User: The target is the bacterial enzyme 2-amino-4-hydroxy-6-hydroxymethyldihydropteridine pyrophosphokinase: MESNVFIALGSNMGDRELNLLRAVAEIGKLPETRITALSGFYETEPVGPVPEQPDFLNAVLRIETSLTPHRLLEELQRIETGLFGRRREMYQGPRSMDLDILLYGSLTVAVEGLVIPHPRLHQRHFVLVPLAEIAPDMIHPVQEKPVRELLASLPPGERVTKT

The starting design is a 90-residue minibinder: MERRVFEKGRATLEVERVRQPDGSHLIAFSLYYSDDSDRGFFYLEVPPTPGAIQSFRYLVKLMALLLEIEPDEIISEEEADELLRRMVNA

The predicted pose of the binder on its target:
Amino acid sequence: MESNVFIALGSNMGDRELNLLRAVAEIGKLPETRITALSGFYETEPVGPVPEQPDFLNAVLRIETSLTPHRLLEELQRIETGLFGRRREMYQGPRSMDLDILLYGSLTVAVEGLVIPHPRLHQRHFVLVPLAEIAPDMIHPVQEKPVRELLASLPPGERVTKT
Amino acid sequence: MERRVFEKGRATLEVERVRQPDGSHLIAFSLYYSDDSDRGFFYLEVPPTPGAIQSFRYLVKLMALLLEIEPDEIISEEEADELLRRMVNA
């Protein structure tokens, strides 16, 4: 059983708060899995060239689980699909729910379809801020620094808004 | 000392103010089921920090969602204010 598994949640379509809470509830129902921390919810402006996308609501969740990283990824993808229906009918629309594995203890994995730690977690305010709220002392296994130091060294992000 | 228990069907939700060894208090949420379903259980703590009020409110909403009830069925606003006041006065 791994005690330091972190999942990023994001939604910018529909009732964003309810979407995050429903995703948390579904993750808590996974076998051999228990939720041990949930960050506050953070509003962030979308990054990229698509104008006028709705703002995201972001959070980070800590779980304990015996699911392997691959099994956990499969379950998260099933939750995304089950909560939001068919995604292929939405060309460039916002996402109702994104679930990403950020960290799985001190494990490093780099295979097609599964990269842990998440390759950009140390570069994103909307990930590091909620992650630092619940796990400031967690060591990033590749950067070899605690989350609080990763956040402190990140250049100012002009579009990330704390809530 | 102070503890609220809510039961619905096979679900039991406990919301408890817990005194820690250092004299501070936290609020613990425990949700568990008496049946042998594949459901996990939830155990979440609200520590005595500046963000405790918002964290408490999100957890009440989460529990209400899981139980398919309204948040005020779990704890009234007046009861919540009392629990939170006692937690912050550590």
């Amino acid at each position: 059983m791994e005690s330091n598994v972190f999942i990023a949640l994001g939604s910018n379509m529909g009732d964003r708060e309810l979407n995050l809470l429903r995703a948390v509830a579904e993750i808590g129902k996974l076998p051999e899995t228990r939720i041990t921390a949930l960050s506050g919810f953070y509003e962030t402006e979308p990054v990229g060239p698509v104008p006028e996308q709705p703002d995201f609501l972001n959070a980070v969740l800590r779980i304990e689980t015996s699911l392997t990283p691959h099994r956990l990824l499969e379950e998260l993808q099933r939750i995304e699909t089950g909560l939001f229906g068919r995604r292929r009918e939405m060309y460039q629309g916002p996402r109702s729910m994104d679930l990403d594995i950020l960290l799985y203890g001190s494990l490093t994995v780099a295979v097609e379809g599964l990269v842990i730690p998440h390759p950009r977690l140390h570069q994103r305010h909307f990930v590091l801020v909620p992650l630092a709220e619940i796990a400031p002392d967690m060591i990033h296994p590749v950067q070899e620094k605690p989350v609080r130091e990763l956040l402190a060294s990140l250049p100012p992000g002009e579009r990330v808004t704390k809530t | 000392m102070e503890r609220r228990v809510f039961e619905k069907g096979r679900a039991t939700l406990e919301v408890e103010r817990v005194r820690q060894p250092d004299g501070s208090h936290l609020i613990a949420f425990s949700l568990y089921y008496s049946d042998d379903s594949d459901r996990g259980f939830f155990y979440l703590e609200v520590p005595p920090t500046p963000g405790a009020i918002q964290s408490f409110r999100y957890l009440v909403k989460l529990m209400a969602l899981l139980l398919e009830i309204e948040p005020d069925e779990i704890i009234s606003e007046e009861e919540a204010d009392e629990l939170l006041r006692r937690m912050v006065n550590a």

How does it sit on the target?

Model: All structures and binding outcomes here are computed, not measured. The binder uses its first helix and fourth strand. On the helix, Y58 lies against target E17 and F41, K61 forms a salt bridge with target E17, and L62, L65 and L66 cover the target helix spanning L18 to A25. On the strand, the binder's own F41 meets target R34, F42 meets target G28 and I35, and L44 rests on target strand residues I35, T36 and A37.

User: Take that as the baseline, the best design so far. Which binds more strongly, the baseline or a candidate with the swap Y58F?

Model: The baseline is predicted to bind more strongly. Phenylalanine keeps the ring that lies against target E17 and F41 but drops the hydroxyl, and the candidate cannot be placed reliably. The hydroxyl may matter beside the charged E17.

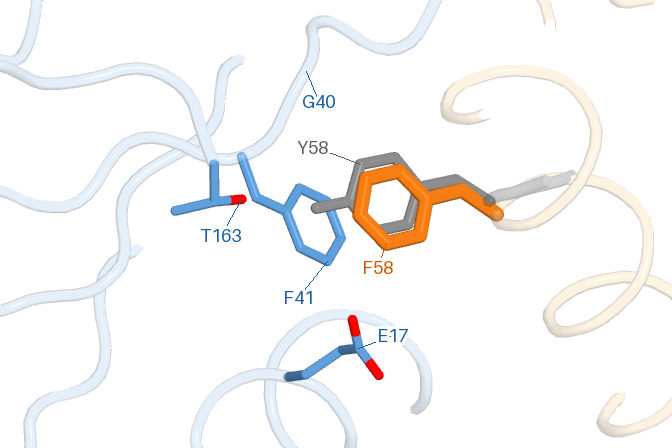
Y58F near target E17 and F41, with the old side chain gray, the new one orange and target residues blue. Only one of the repeated predictions is pictured each time, with dashes for its possible hydrogen bonds; a bond that most other predictions lack is treated as absent in the text.

User: Do F42Q and Y43L together strengthen or weaken the complex?

Model: Neither, by prediction, so the baseline stays. The binder shifts: Q42 only grazes the target strand, and L43, like the tyrosine before it, makes little contact. Binder F41 leaves target R34 and L44 leaves target I35 and T36, while binder R39 gains hydrogen bonds to the backbone of target K29 and L30, which may compensate.

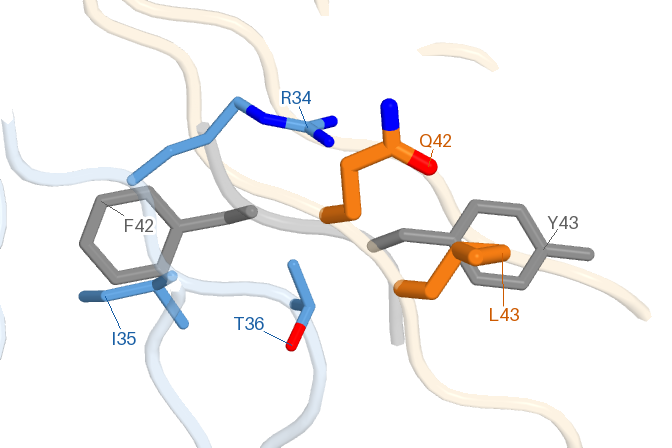
F42Q and Y43L by target R34, I35 and T36, with the old binder overlaid on the new pose.

User: Imagine the baseline with only F41E and L62V. How would its affinity compare?

Model: Predicted affinity is roughly unchanged, and neither swap is kept. E41 replaces ring packing on target R34 with a salt bridge. V62 retains target V24 and A25 and, along with binder Y58, reaches target L21. Binder S55 gains a hydrogen bond to the backbone of target L38, but L44 loses target I35 and T36, perhaps offsetting the gains.

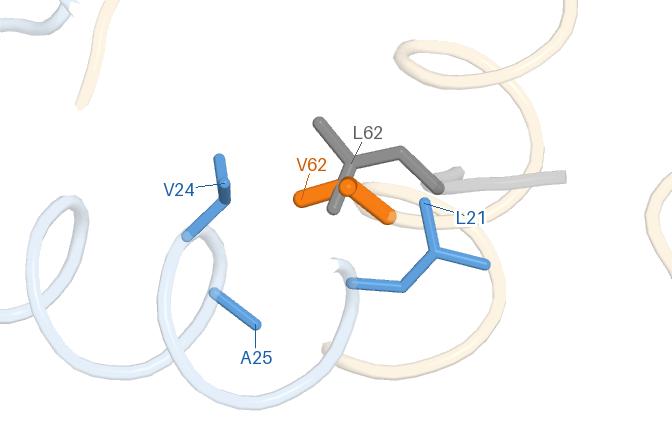
L62V beside target L21, V24 and A25.

User: Quick check on F41Y with L62F: gain, loss or wash?

Model: A large predicted loss. Binder F41 normally meets target R34 and L62 meets target V24 and A25, but this candidate has no dependable placement. A ring at 62 may crowd the target helix, though the pair doesn't separate the two effects.

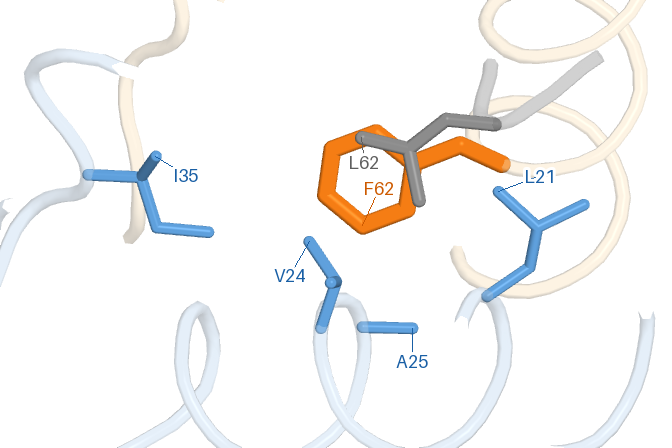
L62F among target L21, V24, A25 and I35.

User: What do D38A and Y43W do to the strength of the complex?

Model: They weaken the modelled complex greatly and leave its arrangement uncertain. In the baseline, loop residue D38 only brushes target K29 and P31, and Y43 skims target R34 to T36. Such light contacts don't explain the loss.

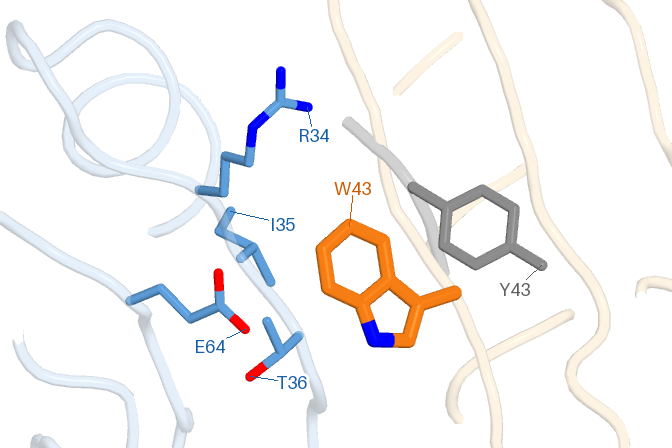
Y43W near target R34, I35, T36 and E64.

User: Rank F42Q alone against the baseline.

Model: The baseline is predicted to be far stronger. A polar amide replaces the ring lying on target G28 and I35, and no clear binding position emerges. Lost nonpolar packing is a plausible cause, but context matters: alongside Y43L, the same swap comes out even in a shifted pose.

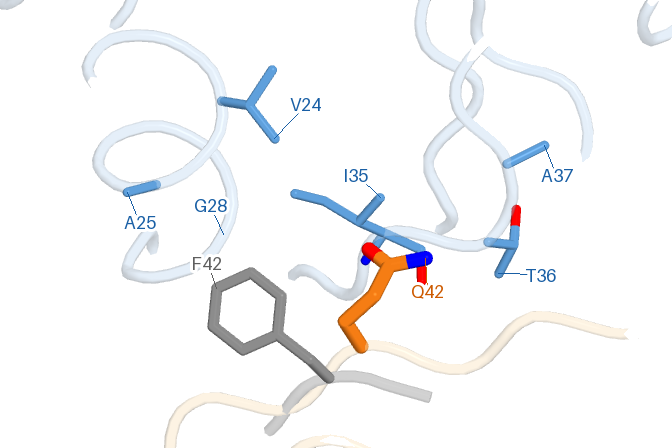
F42Q overlaid on the baseline pose, near target V24, G28 and I35.

User: Does L44Y strengthen or weaken the complex?

Model: It is predicted to weaken it. Leucine fits against target I35, T36 and A37, whereas the tyrosine candidate's placement is uncertain. A longer ring with a polar tip may sit poorly against that strand.

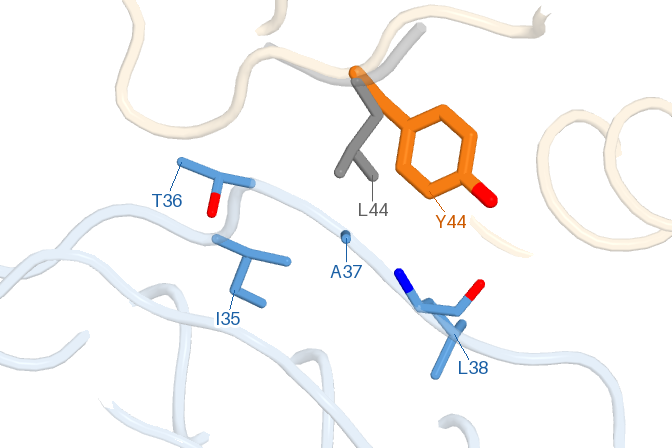
L44Y overlaid on the baseline pose, along target I35 to L38.

User: Suppose the only difference is L65F. What happens to affinity?

Model: Expected affinity is lower. L65 nestles among target L18, L21 and R22, and with phenylalanine the binder has no trustworthy position. A rigid ring probably fits between the helices less well than a branched chain.

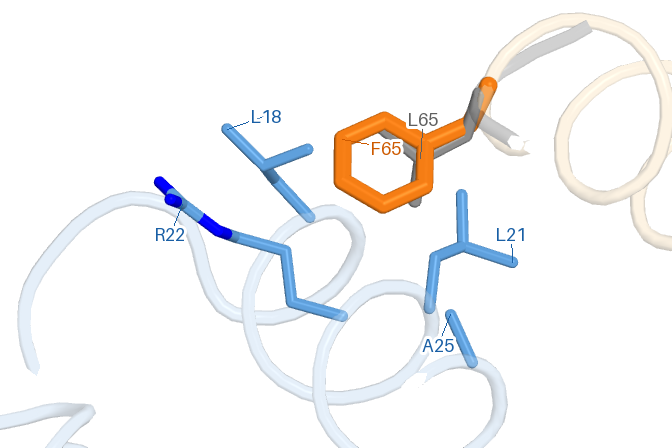
L65F beside target L18, L21, R22 and A25.

User: F42K plus L44F: gain, loss or wash?

Model: A computed wash, so the baseline holds. The pose moves, and the packing on target G28 and I35 to A37 gives way to glancing contacts, K42 with target T36 and F44 with target L38. Binder F41 also leaves target R34. These contacts don't explain why the candidate keeps level.

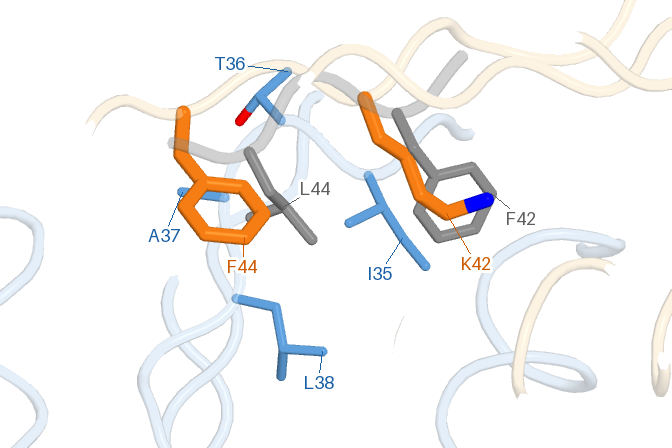
F42K and L44F along target I35 to L38, with the old binder overlaid on the new pose.

User: What does L66Q do to the complex's strength?

Model: Nothing notable in the prediction, and it isn't kept. Glutamine rests on target A25 as leucine does, although binder L44 loses target I35 and T36. Position 66 seems to tolerate a polar side chain.

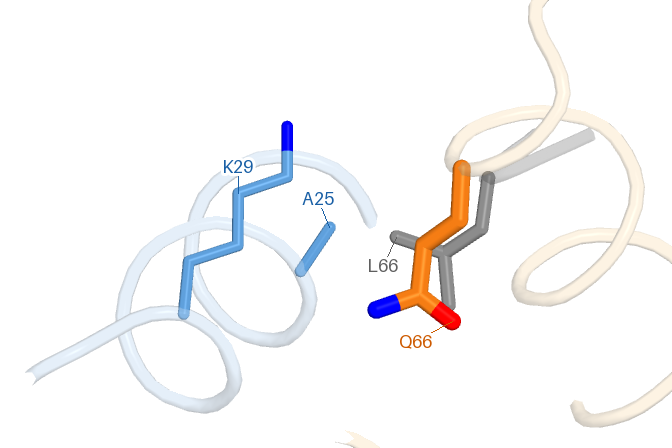
L66Q near target A25 and K29.

User: Which binds more strongly, Y43E with L62I or the baseline?

Model: The candidate is predicted to be stronger and becomes the baseline. I62 keeps target V24 and A25 and adds L21, which binder Y58 now also meets, while L65 loses target L18. E43 only grazes target T36, making little contact, as the tyrosine does. Isoleucine's shape may suit the target helix, but this pair can't assign the credit.

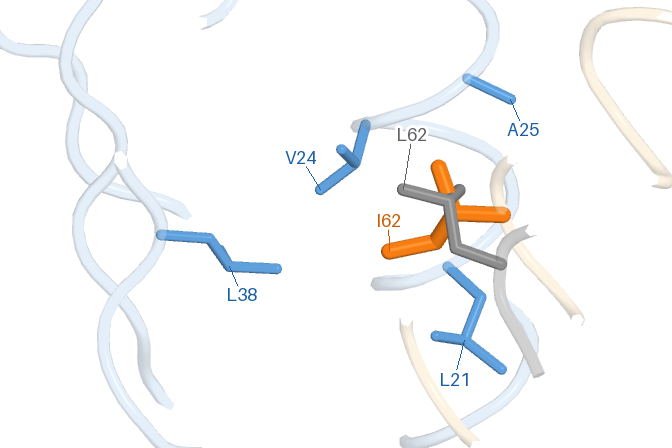
L62I among target L21, V24, A25 and L38.

User: Does Y58S strengthen or weaken that complex?

Model: It weakens it sharply in the prediction. Y58 now hydrogen-bonds to target E17 and lies against target E17, L21 and F41. With serine, the binder can't be placed with confidence. A hydroxyl without the ring's reach and surface appears insufficient.

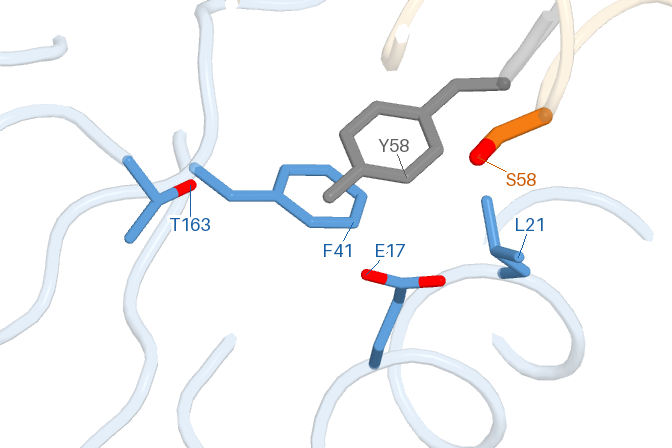
Y58S overlaid on the baseline pose, near target E17, L21 and F41.

User: Picture the baseline with R39I and I62F. How does affinity compare?

Model: Predicted affinity is much lower. Strand residue R39 has no lasting target contact, while I62 fits against target L21, V24 and A25, and the candidate's pose is unresolved. Both candidates carrying F62 fare badly, which suggests crowding, though neither tests it alone.

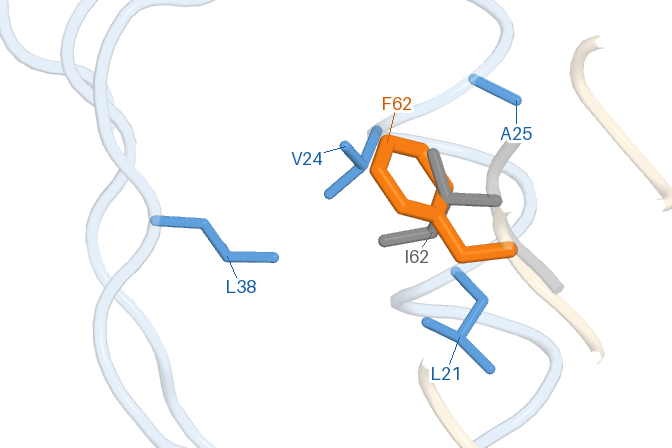
I62F among target L21, V24, A25 and L38.

User: Is S55L a gain, a loss or a wash?

Model: A large predicted gain, making this the new baseline. On the binder helix, S55 has no persistent target contact, whereas leucine reaches target L38, probably burying more nonpolar surface. Binder Y33 also meets target K29 and L65 regains target L18, although Y58 loses its hydrogen bond to target E17.

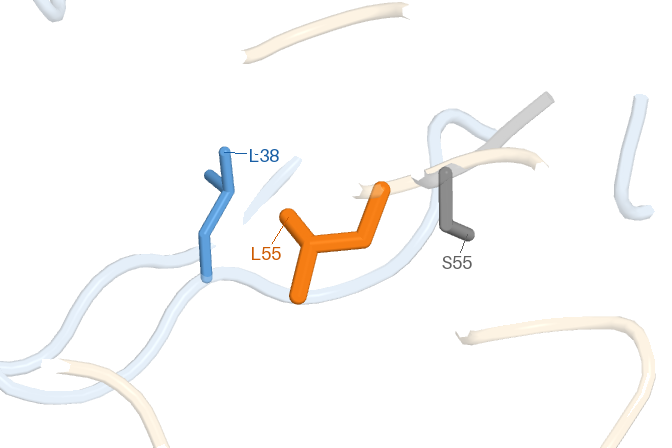
S55L beside target L38.

User: What does I62L do to binding strength?

Model: It weakens predicted binding, so isoleucine stays. Both residues touch target L21, V24 and A25, but with leucine, binder Y33 and L66 lose target K29. Since the two are isomers, shape is the likely reason: branching nearer the backbone may seat the binder better.

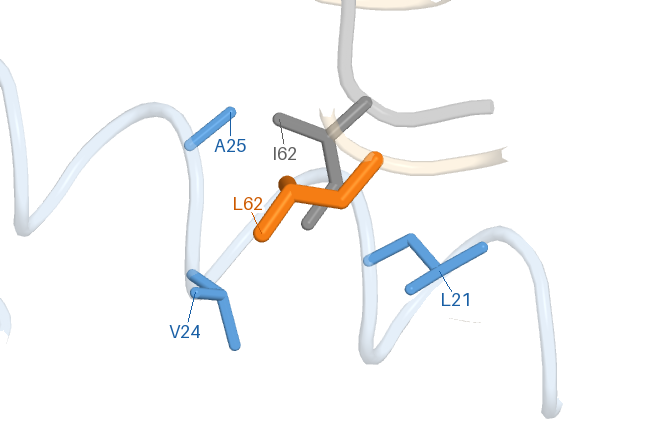
I62L beside target L21, V24 and A25.

User: How does F41V with F42I rank against the baseline?

Model: The candidate is predicted to bind more strongly, and both swaps are kept. V41 preserves the contact with target R34 and the backbone hydrogen bond to target I35, and adds one to the backbone of target G28. I42 holds target I35 but gives up V24 and G28. Valine and isoleucine favor strand geometry, which may help the backbones pair, though neither swap is tested alone.

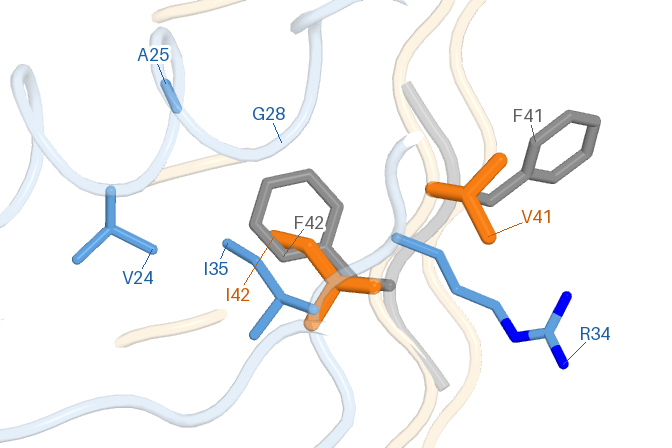
F41V and F42I near target V24, G28, R34 and I35.

User: Which design is best overall?

Model: That candidate, carrying F41V, F42I, Y43E, S55L and L62I: MERRVFEKGRATLEVERVRQPDGSHLIAFSLYYSDDSDRGVIELEVPPTPGAIQLFRYLVKIMALLLEIEPDEIISEEEADELLRRMVNA

It is predicted to bind far more strongly than the start, with a confidently modelled interface.

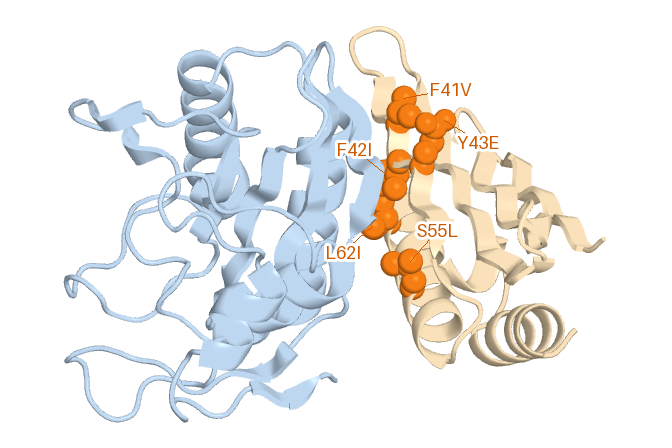
The final complex, with the target pale blue, the binder pale orange and side chains that differ from the start as orange spheres.

User: What does this target want from a binder?

Model: The predictions favor a helix with closely fitted nonpolar side chains: leucine at 55 on target L38, isoleucine at 62 on target L21, V24 and A25, and leucine at 65 on target L18, L21 and R22. Position 58 does best with tyrosine, ring and hydroxyl together, beside the salt bridge from K61 to target E17. Position 66 accepts leucine or glutamine.

They also favor a strand that pairs with the target's own. Binder V41 and E43 make backbone hydrogen bonds with target I35, E43 forms a salt bridge with target R34, and I42 and L44 supply branched nonpolar packing along target I35 to L38.

The predictions argue against phenylalanine or serine at 58, phenylalanine at 65 and probably 62, tyrosine at 44, glutamine alone at 42, and D38A combined with Y43W.